# Tuning a minibinder against a Salinibacter aspartic protease

The target is a Clan AA aspartic protease from Salinibacter ruber, or possibly one domain of it.

Target sequence: MTIRHVTASGHVQIQIVVEDSNEGTHDVQALLDTGFNGALALPAQRIAALGLKRRGQVTAVLASGEERNVPTYRATVRVGRTRHSAVVAEAGESLVGMRLLWGFDLGIQCIDGGKVDLDRLS

Starting minibinder, 86 residues: ETIKEAALRAVKEAKPNLNDTLAGIKIYYFNDPEQGELIVARVYYKDKNGKPVRQFSVVLQAYKDKDGKISYRALDVLEVKRRPKQ

Here is the predicted structure of the unmutated complex.
């Protein structure tokens, strides 16, 4: 199983670990999106499956220019060996954003099956 | 088809080689602004000695089928792993 790689469709796929509310953990696949400045976005069904606790809401601006309030949730997320308390925004896709990437050097071989390296900056 | 039956079907579809014994199912509800009410089933399995061994979280959505009968589609099946100990 590859934890991080470039897909045939040109996405960077990453596996993270999300802790659920009952002391369990889940391996979660997401797209790495440097254009997303938050921590984590997940679909409603994944949030429900993980049992994440509601935090509040945030306003997102859609490509159409429409503003939409989306629910947010609280999660503990592990990237490599580092645990983060993260805000999870509800979205149509699973995304890992810059807030979770903060402190890492990101290398991407931009080809199908390309290598994706996350190395902690010292 | 009941909620419990739909949850069990979803687990078997996701894990067709699962041989452990059903230990229990707990049902929760999740309300989403766009998708409405979702059903969350936590499905627990035990081994031959009764020891808990596997656990799944299944998310279902109710709908009316072509006959007007309530049916369920699985939106997600996620295995719950135990947190690593130090």
């Amino acid at each position: 199983m590859t934890i991080r790689h470039v897909t045939a469709s040109g996405h960077v796929q990453i596996q993270i670990v999300v802790e659920d509310s009952n002391e369990g953990t889940h391996d979660v696949q997401a797209l790495l999106d440097t254009g997303f400045n938050g921590a984590l976005a997940l679909p409603a069904q994944r949030i429900a499956a993980l049992g994440l606790k509601r935090r509040g809401q945030v306003t997102a601006v859609l490509a159409s220019g429409e503003e939409r309030n989306v629910p947010t949730y609280r999660a503990t997320v592990r990237v490599g060996r580092t645990r983060h308390s993260a805000v999870v925004a509800e979205a149509g896709e699973s995304l890992v954003g810059m807030r979770l990437l903060w402190g890492f050097d990101l290398g991407i071989q931009c080809i199908d099956g390309g290598k994706v390296d996350l190395d902690r900056l010292s | 088809e009941t909620i419990k039956e739909a949850a069990l079907r979803a687990v078997k579809e996701a894990k067709p080689n699962l041989n452990d014994t059903l230990a229990g199912i707990k049902i929760y509800y999740f309300n989403d602004p766009e998708q409405g009410e979702l059903i969350v089933a936590r499905v627990y399995y035990k081994d031959k000695n009764g020891k808990p061994v596997r656990q799944f979280s299944v998310v279902l959505q109710a709908y009316k089928d072509k006959d007007g009968k309530i049916s369920y589609r699985a939106l997600d099946v996620l295995e719950v792993k135990r947190r690593p100990k130090q």

The site centres on the target's short helix from Ala44 to Leu50. Nearby lie a loop carrying Glu19, Asp20 and Glu23, and strand residues including Thr25, His26 and Tyr73. The binder faces this surface with four strands and their loops.

All structures and outcomes here come from a structural model and, though plausible, remain unverified. Each trial edits the incumbent, the best binder so far, and is compared with it.

## 1. What does F30N do in the first strand?

Result: F30N underperforms in silico. The binder's Phe30 rests against target Ile47, Ala48 and Tyr73, whereas asparagine reaches only Ala48. Hydrogen bonds to target Gln45 and His26 also disappear. A small polar group probably cannot replace the ring on this hydrophobic patch.

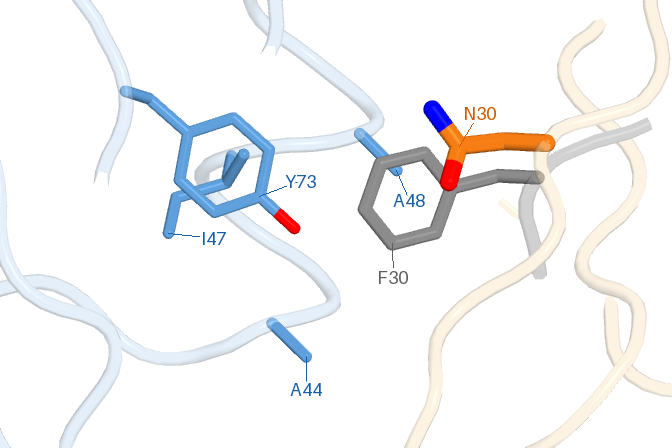
F30N beside target Ile47, Ala48 and Tyr73, with the old side chain gray, the new one orange and target residues blue. Throughout, dashed lines are the polar contacts of just the one model drawn; the text goes by what most predictions agree on, which may be fewer bonds.

## 2. How do V40E and L78D fare together?

Result: The pair scores far below the incumbent, and the model cannot place the binder reliably. Before the edits, binder Val40 touches target Ala48, and binder Leu78 nestles among target His26, Arg46, Ala49 and Leu50. Burying an acid in either spot is probably costly.

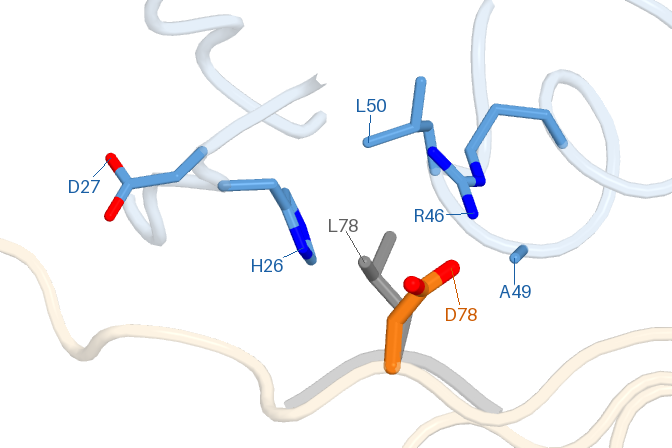
L78D laid onto the earlier pose, near target His26, Arg46, Ala49 and Leu50.

## 3. What follows from F30Y with D32G?

Result: Predicted affinity falls steeply, leaving no dependable pose. Tyrosine adds a hydroxyl to the ring facing target Ile47, Ala48 and Tyr73. Glycine removes the side chain touching target Ala44 and may loosen the binder's strand. Either could be responsible.

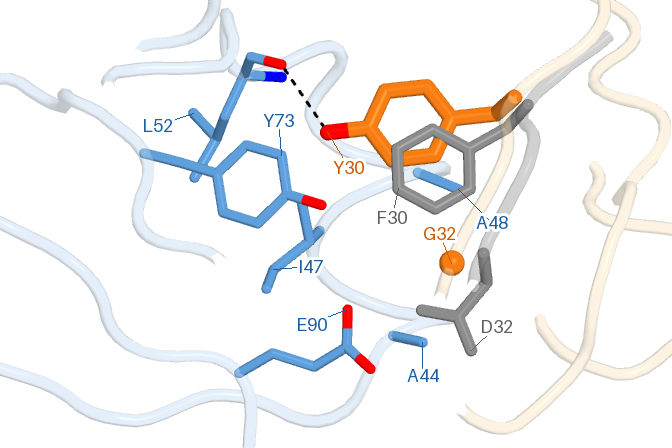
F30Y and D32G near target Ala44, Ile47, Ala48 and Tyr73.

## 4. What is the effect of V40Y?

Result: V40Y is predicted to impair binding severely, and no convincing complex forms. The binder's valine sits directly against target Ala48, where a tyrosine ring likely has too little room.

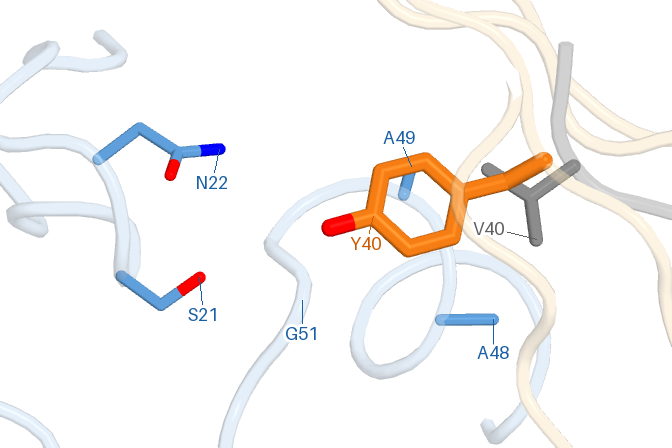
V40Y with target Ala48, Ala49 and Gly51.

## 5. How do E34S and L78I compare?

Result: Together they outperform the incumbent in silico, and both are carried forward. The binder's loop trades a salt bridge from Glu34 to target Arg68 for a hydrogen bond from Ser34 to target Glu90. Binder Ile78 keeps all four of leucine's partners, while contacts with target Ala44 and Gln45 are lost elsewhere. Shedding an acid near Glu90 may help, as may isoleucine's preference for strands, but their shares cannot be separated.

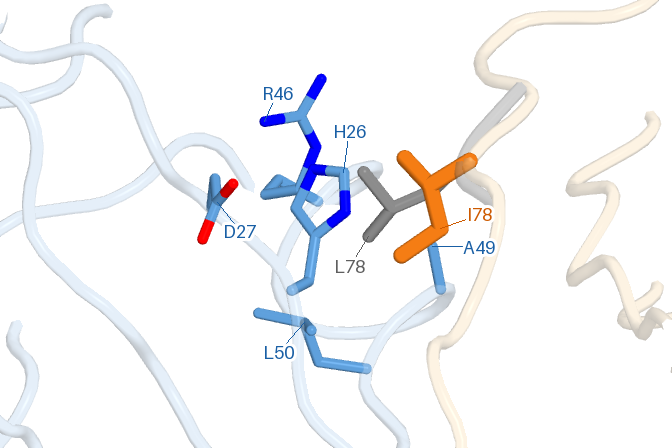
L78I among target His26, Arg46, Ala49 and Leu50.

## 6. What happens with V59F?

Result: The modelled interaction gets much weaker, and the binder's placement becomes uncertain. Its Val59, in the third strand, fits against target Gln45, Ala48 and Ala49. Phenylalanine is also hydrophobic, so bulk is the likely problem.

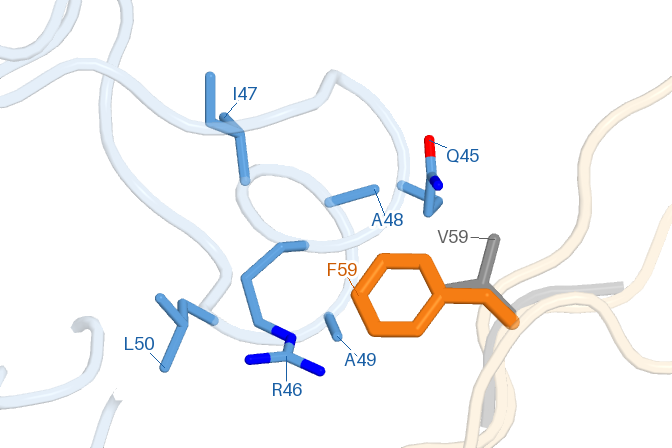
V59F superimposed on the earlier pose, facing target Gln45, Ala48 and Ala49.

## 7. What do V80F and R82P do in the tail?

Result: Predicted affinity rises, and the pair joins the incumbent. Binder Val80 touches only target Gly24, while Phe80 also covers target Glu23 and Leu50. Position 82 only grazes the target either way, though proline may stiffen the tail. Binder Gln55 and Arg83 gain packing too. The ring's wider reach is a plausible explanation, although it is never tested alone.

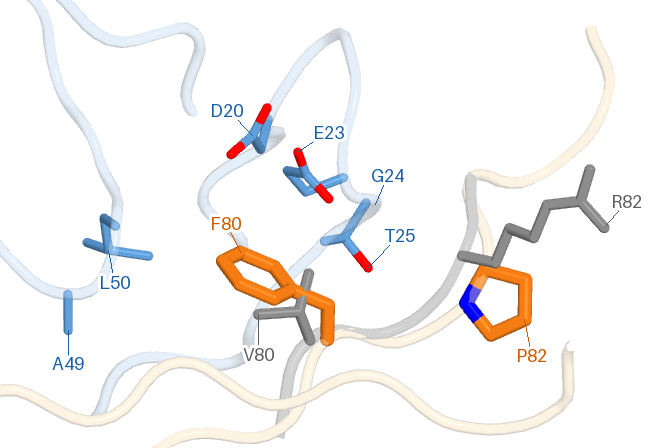
V80F and R82P near target Glu23, Gly24, Thr25 and Leu50.

## 8. Does Q55E make a difference?

Result: Q55E scores about level with the incumbent and is not kept. Binder Gln55 lies against target Glu23 and hydrogen-bonds to it. Glutamate, sharing that residue's charge, makes no lasting contact, which suggests the hydrogen bond contributes little.

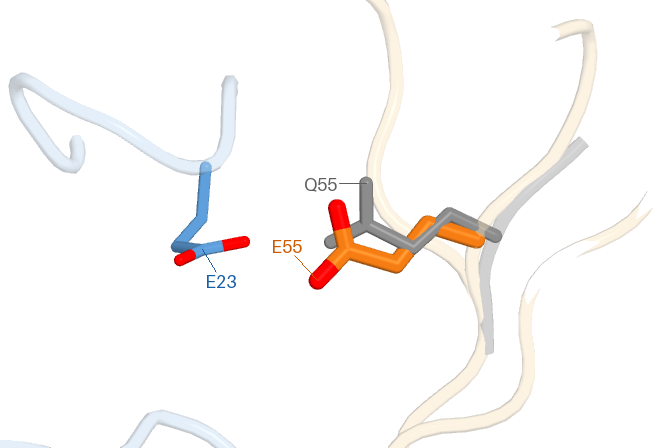
Q55E next to target Glu23.

## 9. How do L75R and D76K fare in the fourth strand?

Result: This variant underperforms badly in silico, with no trustworthy pose. In the incumbent, both positions touch target Gln45, and binder Asp76 forms a salt bridge with target Arg46. Two positive charges would plausibly replace that attraction with repulsion.

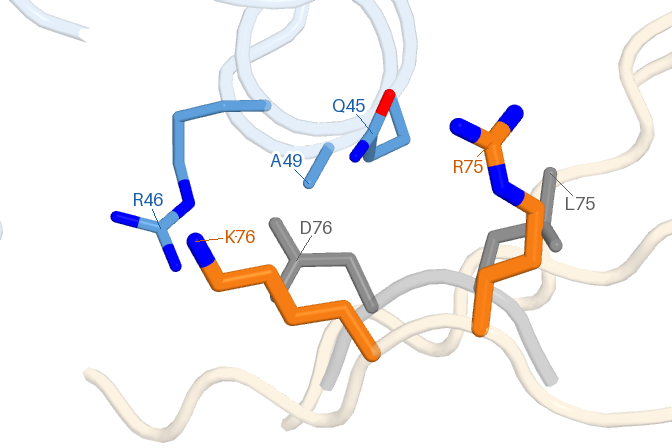
L75R and D76K laid onto the earlier pose, beside target Gln45, Arg46 and Ala49.

## 10. What comes of D32A with R83L?

Result: The modelled interaction gets weaker. Binder Ala32 escapes aspartate's like-charge encounter with target Glu90 but hardly reaches target Ala44. In the tail, Leu83 touches target Asn22 and Gly24, giving up arginine's salt bridge to target Glu19 and hydrogen bond to the Asp20 backbone. Binder Arg42 also loses its bridge to target Glu23. This acidic loop may prefer arginine, though either edit could contribute.

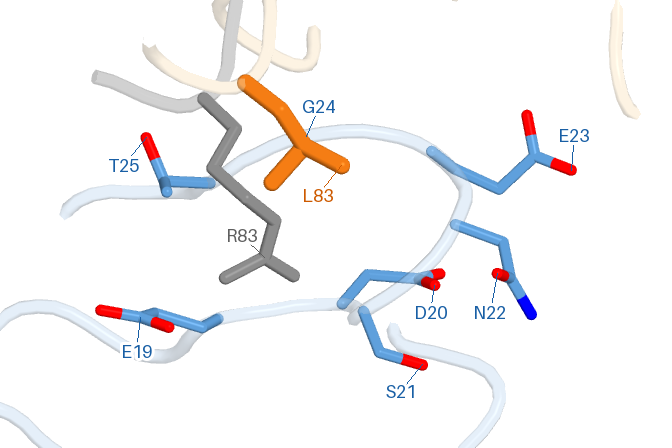
R83L along the target loop from Glu19 to Thr25.

## 11. Where do S57E and D76R lead?

Result: They score far below the incumbent, and the model settles on no clear arrangement. Binder Ser57 hydrogen-bonds to the backbone of target Ala49, a role the longer, charged glutamate is unlikely to fill. Arginine at binder position 76 would meanwhile confront target Arg46. Both are suspects.

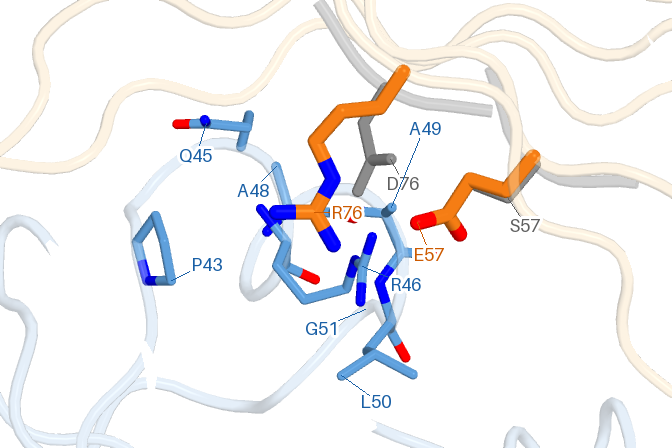
S57E and D76R superimposed on the earlier pose, near target Arg46 and Ala49.

## 12. What changes with Q35V and I78M?

Result: Predicted affinity falls. Binder position 35 stays at the fringe, near target Ala44, and Met78 retains isoleucine's partners. However, binder Phe80 loses target Gly24 and Leu50. Flexible methionine may support that neighbouring ring less well, but Q35V cannot be excluded.

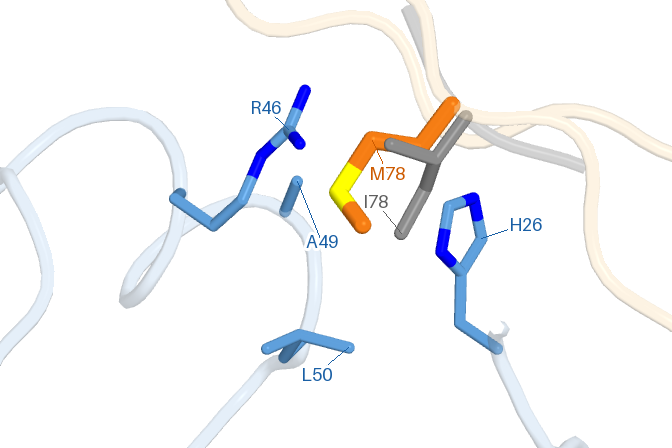
I78M among target His26, Arg46, Ala49 and Leu50.

## 13. What does L75F do?

Result: L75F scores below the incumbent. Leucine and phenylalanine both lean on target Gln45, so the ring finds no new partner, and binder Arg83 slips off target Ser21. The contacts offer no clear cause.

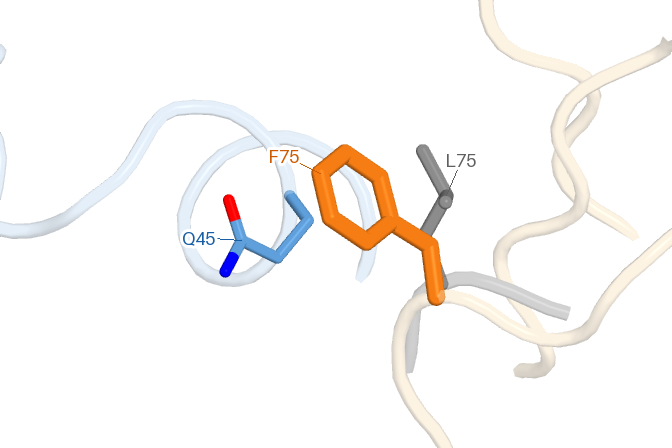
L75F beside target Gln45.

## 14. How do R42K and I78L compare?

Result: The pair is predicted to impair binding sharply. From the second strand, binder Arg42 forms salt bridges with target Asp20 and Glu23 and hydrogen-bonds to the Ala49 backbone. Lysine keeps the charge but holds none of these contacts. Leu78 restores the starting residue with the same partners, so suspicion falls on losing arginine's branched hydrogen-bonding group, though that edit is not isolated.

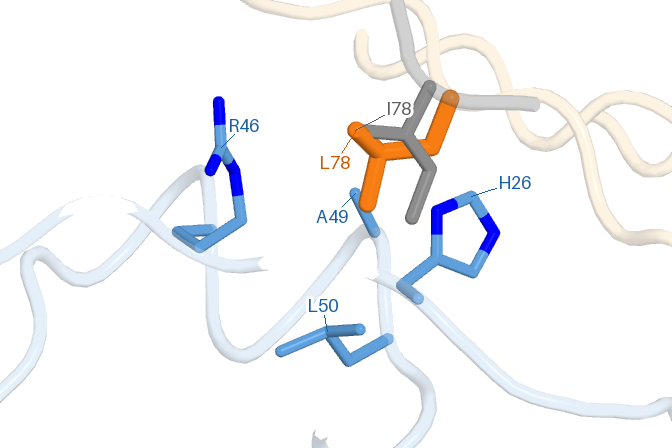
I78L with target His26, Arg46, Ala49 and Leu50.

## 15. What is the effect of S57F?

Result: Predicted affinity drops steeply, and the pose becomes unreliable. Phenylalanine cannot make the hydrogen bond from binder Ser57 to target Ala49 and probably crowds the helix. Like the glutamate tried earlier, it is much larger than serine.

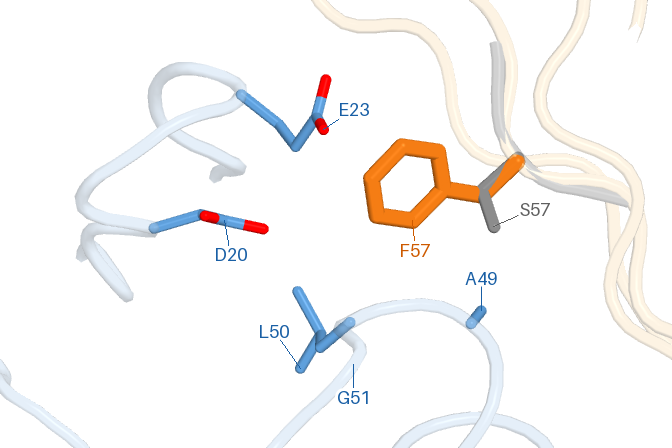
S57F laid onto the earlier pose, near target Ala49, Leu50 and Gly51.

## 16. What happens with Q55V?

Result: Q55V outperforms the incumbent in silico and is kept. Binder Val55 gives up the hydrogen bond to target Glu23 but still packs against it. Binder Tyr44 gains packing on Glu23, Phe80 reaches target Ser21, and Arg83 bonds to the target's Glu19 backbone, although Arg42 loses its bridge to Glu23. As with Q55E, glutamine's hydrogen bond looks dispensable, and strand-friendly valine may help its neighbours settle.

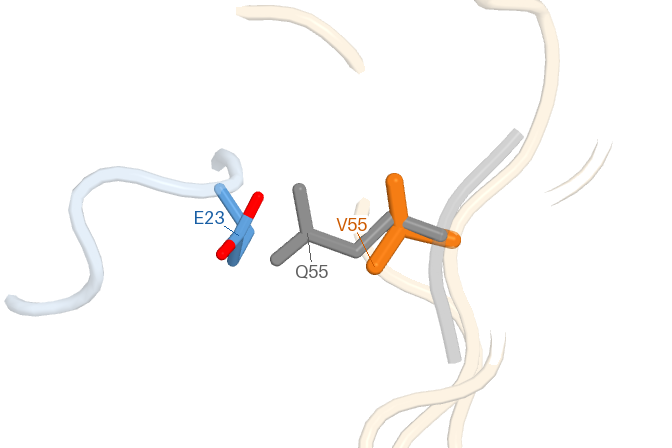
Q55V next to target Glu23.

## The final design

The overall best design carries E34S, Q55V, L78I, V80F and R82P. It scores far above the start, with a confidently predicted interface.

Final sequence: ETIKEAALRAVKEAKPNLNDTLAGIKIYYFNDPSQGELIVARVYYKDKNGKPVRVFSVVLQAYKDKDGKISYRALDVIEFKPRPKQ

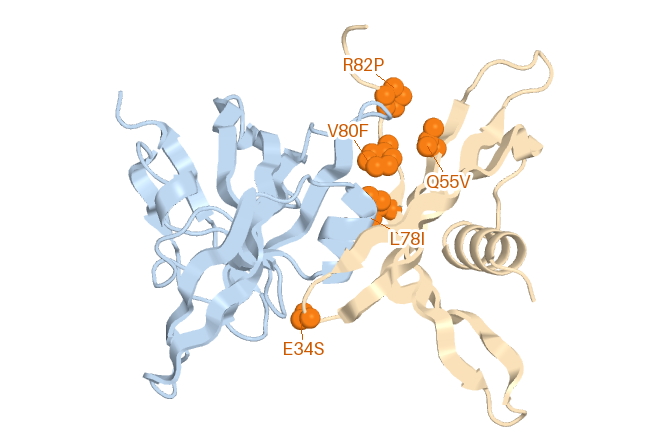
The whole final complex, with the target pale blue, the binder pale orange and side chains that differ from the start as orange spheres.

## What this target wants

The predictions favor a close fit over the target's helix. On the binder, that means compact hydrophobic residues at Val40 and Val59, an aromatic ring at Phe30, and a branched aliphatic residue at Ile78. Small, polar Ser57 and the longer Arg42 both hydrogen-bond to the target's Ala49 backbone, while acidic Asp76 pairs with target Arg46.

Along the target's acidic loop, they favor binder Val55 and Phe80 for packing and Arg83 for hydrogen bonds. Binder Ser34 and Pro82 belong to favored pairs, but their individual value is unknown.

Avoid bulky rings at binder positions 40, 57, 59 and 75, and asparagine at 30. On the less direct evidence of paired edits, also avoid acids against the helix's hydrophobic face, positive charges opposite target Arg46, and lysine in place of binder Arg42.